# Tuning a minibinder against the Sigma D regulator

The target is the Sigma D regulator from Gammaproteobacteria: MLEHCKDNVERWGGVSRILDGWLQQRQELIVEFCTVSGVHELGSNSQQDPAEGLQRFCELMVDYISAGHFEVYDHLIQEAEDFGDCSALELAKNVYPLISQTTERVLGFNDSLDAMINHEPDSPSLAHELSGIGETLVSRFELEDQMIERMHFAHKDLVANA

The starting minibinder: MKKKKKKRFFKFDRRFRKFFKYYEKEIDKKDRKNKKFNRKIKKKLLKKYMEFEKAKNPEEKRKVFKEILDFFHKFFPDAKEIYEEVEKEIE

The two are predicted to dock like this:
């Protein structure tokens, strides 16, 4: 009798929908990063106020980071537990502290960008901050992708064969 | 003897994560037009969550959580009630 297989199909589908929404937030964050970086670097013919773009970028950063910590990572851990996937849980244990380090860096950059929005929204020091936060975000996305692949997509064949 | 309580420490964390998730969403509802202030409060909540995650035992985690309640009390009067409900499960 395979009641766990049917429950796992529903669990897997639910987590997929949560990931889709979250990864859309990530894409919006990346697009806004590129927009604010392009406006500053090239004097873009963008019609957007540079301070407004930085404000939106800061908002997207906080919302993306919070959704991970408060919702998404817990769903991934719960899925690995439901599938009895001990190696996925071990990966999460190793990766999560590294993700947490990037959270602290993002919050620090967010505070620095806030200070600049009101005084120097297109200064050269902003370019240095944007370069640093870009590297931090890429590092974080790579860590999160390890979790997503091992804790969710690794189970795709198990639910497809149910 | 009694069952070991190692897994209760993990479930303790999950219940507090639900608290953080709930109030993070409530910040946006409180004053939709004051986005800069709301983001400042969200950052404080997230910074306190990071302290909560670093705490090594339930007593340290409870201390950080009480600090969160003291900060949020003036914005969310029901936060103490929710904390007390969580605490009943730990007795």

All structures and effects here are computed, not measured by experiment.

## Contacts along the two helices

The first variant combines E24->F and M50->L, and the takeaway is that predicted binding improves. On binder helix 1, E24 sits against target F70 but uncomfortably near the like-charged D63. Phenylalanine removes that charge and packs on target D63, S66 and F70. On helix 2, L50 keeps methionine's contacts with target S100 and T103 and trades H69 for E104. Relief of repulsion is a plausible cause, though neither mutation is tested alone. This variant becomes the parent.

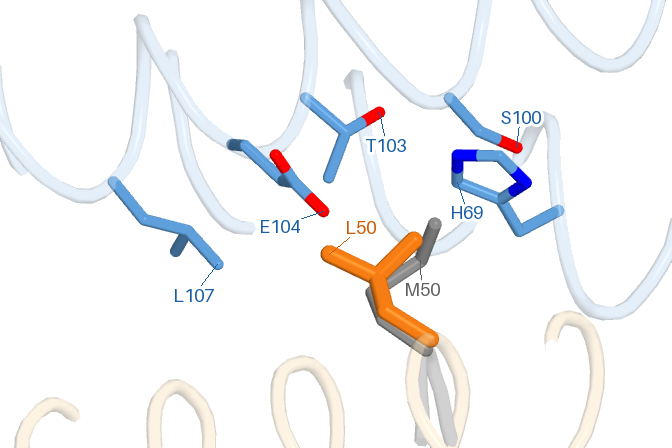
M50->L near target H69, S100, T103, E104 and L107, with the old side chain gray, the new one orange and target residues blue. Only one of the repeated predictions is pictured each time, with dashes for its possible hydrogen bonds; the text counts only contacts that most of the models share.

Next come F10->V and F20->W, which are predicted to do worse than the parent. Binder F10 rests on target I77, while the shorter valine finds no steady contact. W20 packs on target F70 just as F20 does, so its extra bulk brings no new partner. The parent stays.

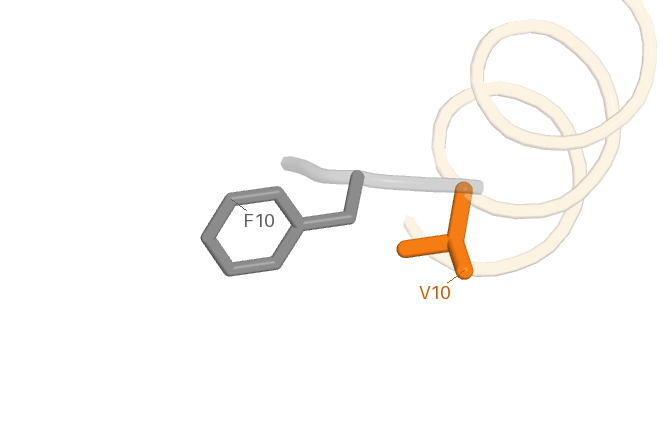
F10->V, with the old binder overlaid on the new pose and no target residue near enough to draw.

Carrying K7->R and L50->E, the design is expected to bind far more weakly, and both are dropped. Binder R7, in a loop, only grazes target E81. E50 still packs on target S100 and T103 but brings a negative charge up to E104, the likelier problem. The hydrogen bond from binder E53 to target Y96 also goes, as does the salt bridge from binder R17 to target D74.

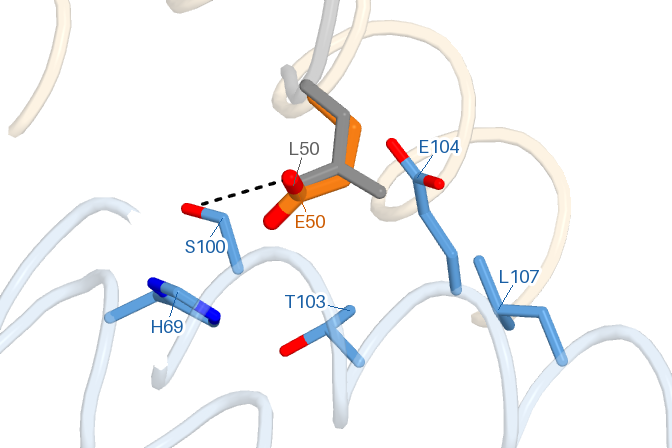
L50->E beside target H69, S100, T103, E104 and L107.

With F10->W and K35->R, predicted binding is stronger. The larger ring at binder position 10 keeps target I77 and also reaches Y96. On helix 2, K35 merely packs on target E59, whereas arginine's broad charged tip forms salt bridges with both E52 and E59. Either gain could matter, and both mutations go into the new parent.

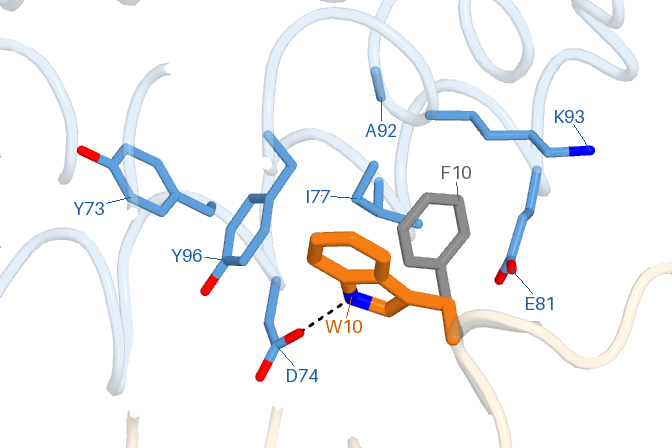
F10->W among target Y73, D74, I77, E81, A92, K93 and Y96.

## The acidic patches and the area around target F70

Adding F9->L and K43->Q leaves modelled binding about as it is. Binder loop position 9 has no steady contact with either side chain. Q43 keeps lysine's packing on target V62, L107 and N110 and its hydrogen bond to N110, but loses the salt bridges to D111 and D114. That suggests the charge here is dispensable while the other contacts survive. The parent is unchanged.

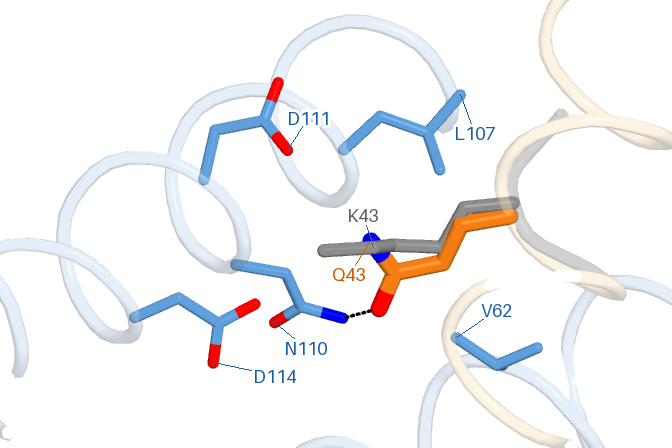
K43->Q with target V62, L107, N110, D111 and D114.

For R17->A with L45->H, the prediction is that binding deteriorates sharply. On binder helix 1, alanine gives up arginine's packing and salt bridge with target D74 and touches F70 instead. On helix 2, the more polar histidine loses leucine's contact with F70. Losing a charge pair and a hydrophobic contact together may explain the size of the drop. Neither is kept.

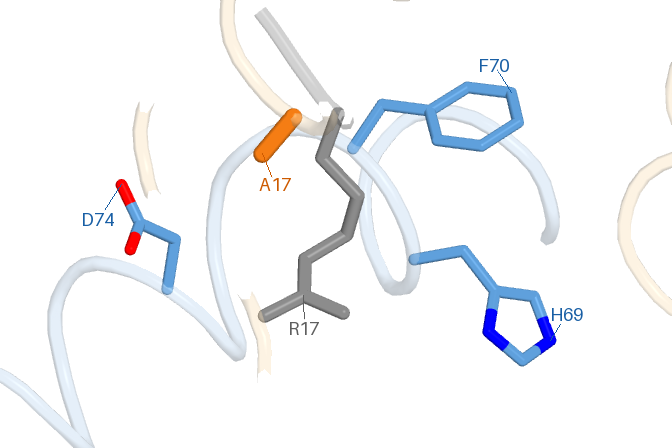
R17->A near target H69, F70 and D74.

K21->R plus K47->R comes out roughly level with the parent in predicted binding. Binder R21 still packs on target F70 and E71, moves its salt bridge from E71 to D74, and adds a hydrogen bond to the F70 backbone. R47 repeats lysine's packing on target L107 and salt bridge with D111. These look like equivalent ways to meet an acidic surface, and the parent keeps its lysines.

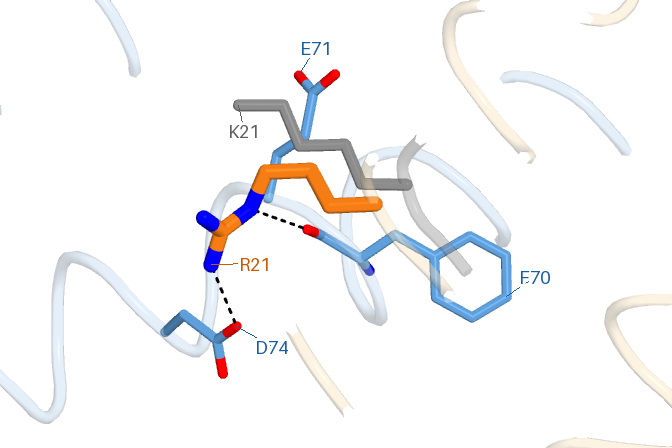
K21->R beside target F70, E71 and D74.

A binder carrying R17->A and E53->L is predicted to be weaker than the parent. A17 again forfeits the salt bridge to target D74. On helix 2, L53 still packs on target Y96 but cannot make glutamate's hydrogen bonds to Y96 and S100. Both variants containing A17 decline, which points to a role for the arginine without isolating it. The pair is discarded.

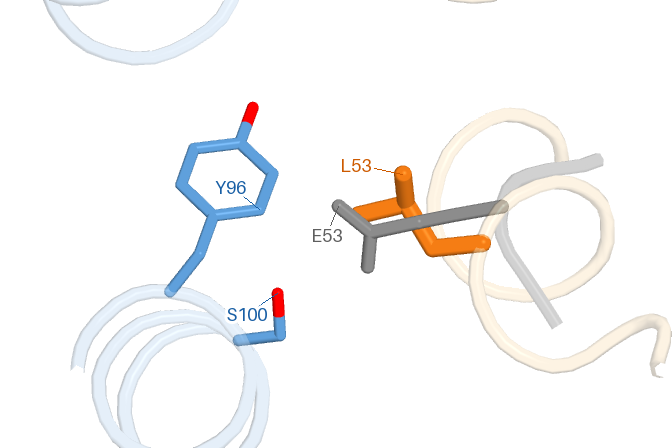
E53->L next to target Y96 and S100.

After D31->K and K47->R, computed binding is weaker, so the parent stands. Binder loop position 31 has no steady target contact before or after. R47 keeps lysine's contacts and adds a hydrogen bond to the backbone of target L107. Some packing slips elsewhere, including binder L46 on target S66, but the contacts offer no clear explanation. Since R47 appeared earlier without a net cost, an indirect effect of K31 is possible.

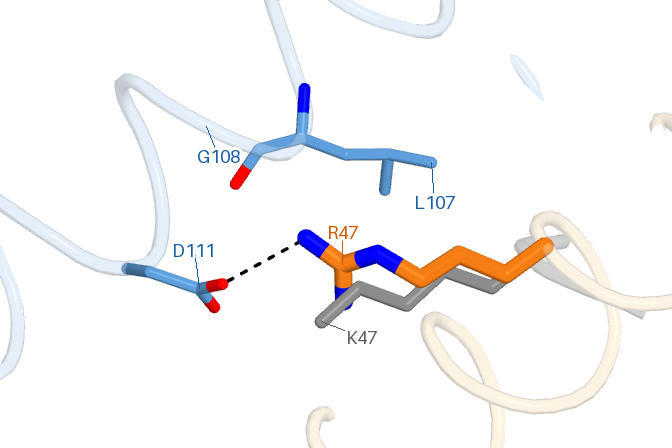
K47->R with target L107, G108 and D111.

## Around target Y96 and the ends of the interface

Pairing K47->R with Y49->F leaves predicted binding essentially unchanged. Binder R47 behaves as in the previous variant. On the same helix, F49 keeps the ring packing on target H69 and F70 and loses tyrosine's hydrogen bond to Y96. The hydroxyl therefore seems optional, unless R47 or new contacts from binder F9 compensate. Neither mutation is carried forward.

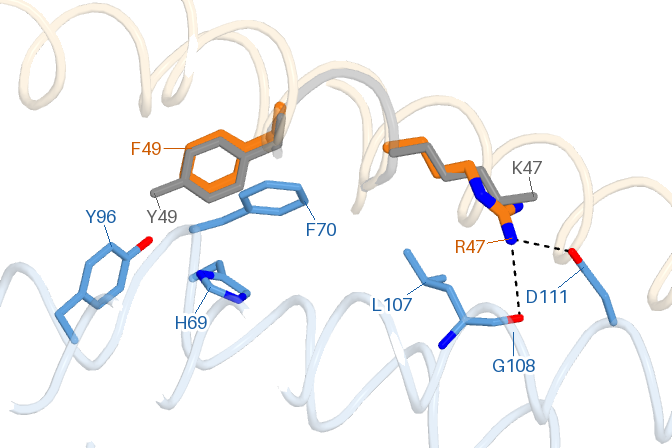
Y49->F and K47->R with target H69, F70, Y96, L107, G108 and D111.

The takeaway for F20->Y with E53->Q is that modelled binding gets worse. Binder Y20 packs on target F70 as before, with no target partner for its hydroxyl. Q53 loses the hydrogen bonds to target Y96 and S100 and hardly reaches Y96 at all. Together with the leucine result, this suggests that those two target hydroxyls prefer a carboxylate, a stronger acceptor than an amide. The parent stays.

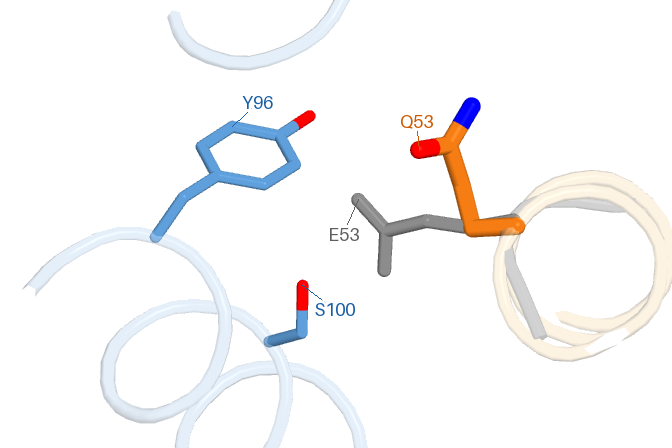
E53->Q near target Y96 and S100.

Against the parent, W10->F with R35->Y is also predicted to bind less well, and is set aside. Binder F10 makes no steady contact this time, giving up both target I77 and Y96. Y35 packs on target E59 but has no charge to pair with it or with E52. Both ends of the interface lose contacts, so the blame cannot be divided.

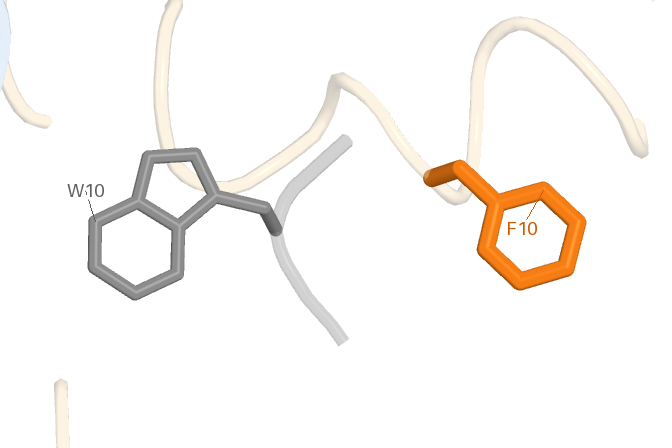
W10->F, with the old binder superimposed on the new pose and no target residue within drawing range.

Carrying Y49->V and K54->E, the design is expected to be a weaker binder. Binder V49 holds on to target F70 but loses H69 and the hydrogen bond to Y96, a bigger sacrifice than phenylalanine makes. Farther along helix 2, E54 replaces a salt bridge to target E104 with a like-charge encounter, echoing E50. Both changes could plausibly hurt, and neither is kept.

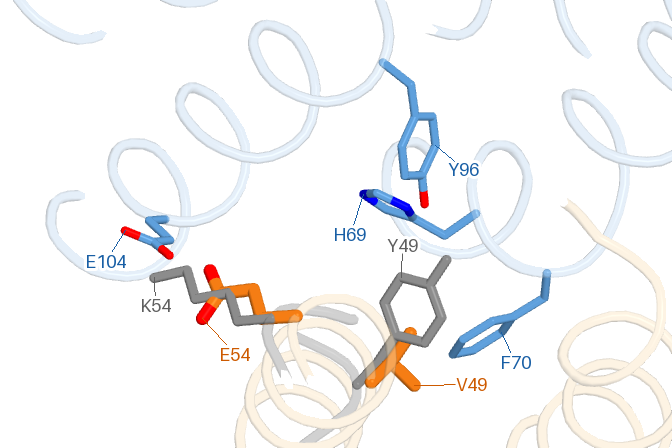
Y49->V and K54->E with target H69, F70, Y96 and E104.

Predicted binding after W10->Y and R35->N is much weaker, so the parent remains. Binder Y10 packs on target I77 and E81 but misses Y96. The short, neutral N35 touches target E59 without either of arginine's salt bridges. These losses resemble those of the F10/Y35 variant, and the contacts do not explain why this drop is larger.

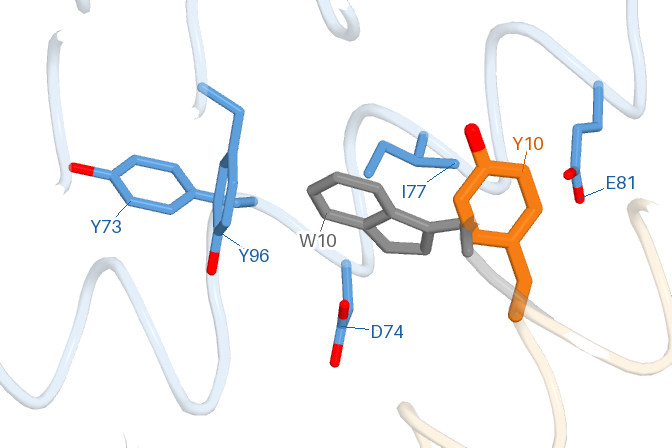
W10->Y among target Y73, D74, I77, E81 and Y96.

Introducing R14->M and L45->F weakens modelled binding. On binder helix 1, methionine loses the salt bridge to target E81 and finds no steady substitute, and binder K21 also lets go of target E71. F45 packs on target F70, as leucine does. The lost charge pairs are the more visible cause, though the bulkier ring may contribute. Both are dropped.

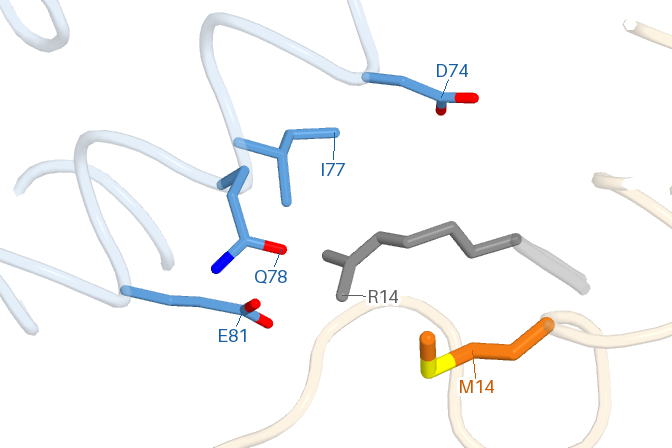
R14->M near target D74, I77, Q78 and E81.

For F20->W with R35->E, the prediction is again that binding deteriorates. Binder W20 still contacts only target F70. E35 has no steady contact where arginine bridged target E52 and E59, as one might expect of an acid facing acids. The pose shifts, and binder K21 loses target E71. This pair is not adopted.

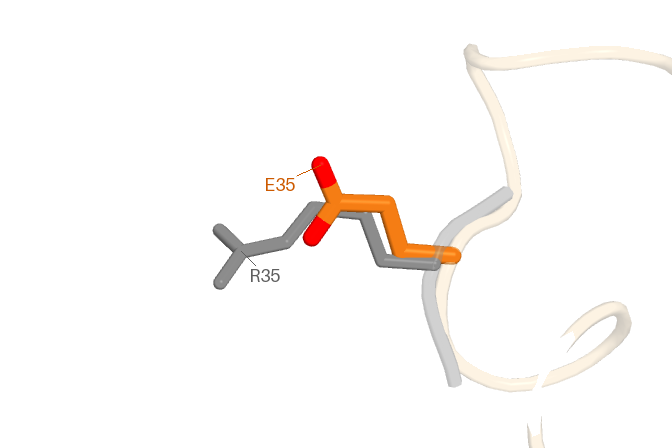
R35->E, with the old binder overlaid on the new pose and no target residue close enough to show.

## What this target wants from a binder

The best design is the fourth variant, carrying F10->W, E24->F, K35->R and M50->L. It has a confidently modelled interface and is predicted to bind better than the start.

Its sequence: MKKKKKKRFWKFDRRFRKFFKYYFKEIDKKDRKNRKFNRKIKKKLLKKYLEFEKAKNPEEKRKVFKEILDFFHKFFPDAKEIYEEVEKEIE

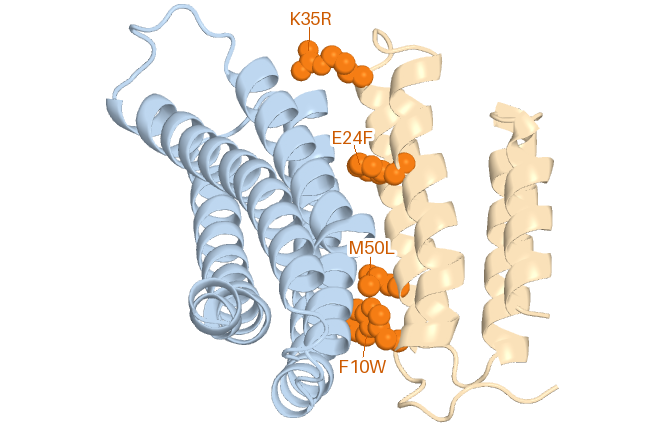
The whole final complex, with the target pale blue, the binder pale orange and side chains that differ from the start as orange spheres.

The predictions favor a hydrophobic center surrounded by positive charge, though every preference is inferred from paired mutations. Binder F20, F24, L45, L46 and Y49 gather around target F70. Position 49 appears to need its ring more than its hydroxyl, and variants with larger side chains at 20 or 45 do worse. Leucine suits binder position 50, against target S100 and T103, and tryptophan suits position 10, where it spans target I77 and Y96.

Around that center, the models favor basic binder residues facing target acids: R14 with E81, R17 with D74, R35 with E52 and E59, and K54 with E104. Lysine or arginine can serve at binder positions 21 and 47, and glutamine is tolerated at 43. Binder R39 and K42 form salt bridges with target D114 and D63 but are never varied. The acid worth keeping is binder E53, which accepts hydrogen bonds from target Y96 and S100.

The predictions argue against acids at binder positions 24, 35, 50 and 54, all near target carboxylates, and against shrinking the ring at 10 or neutralizing the arginines at 14, 17 and 35.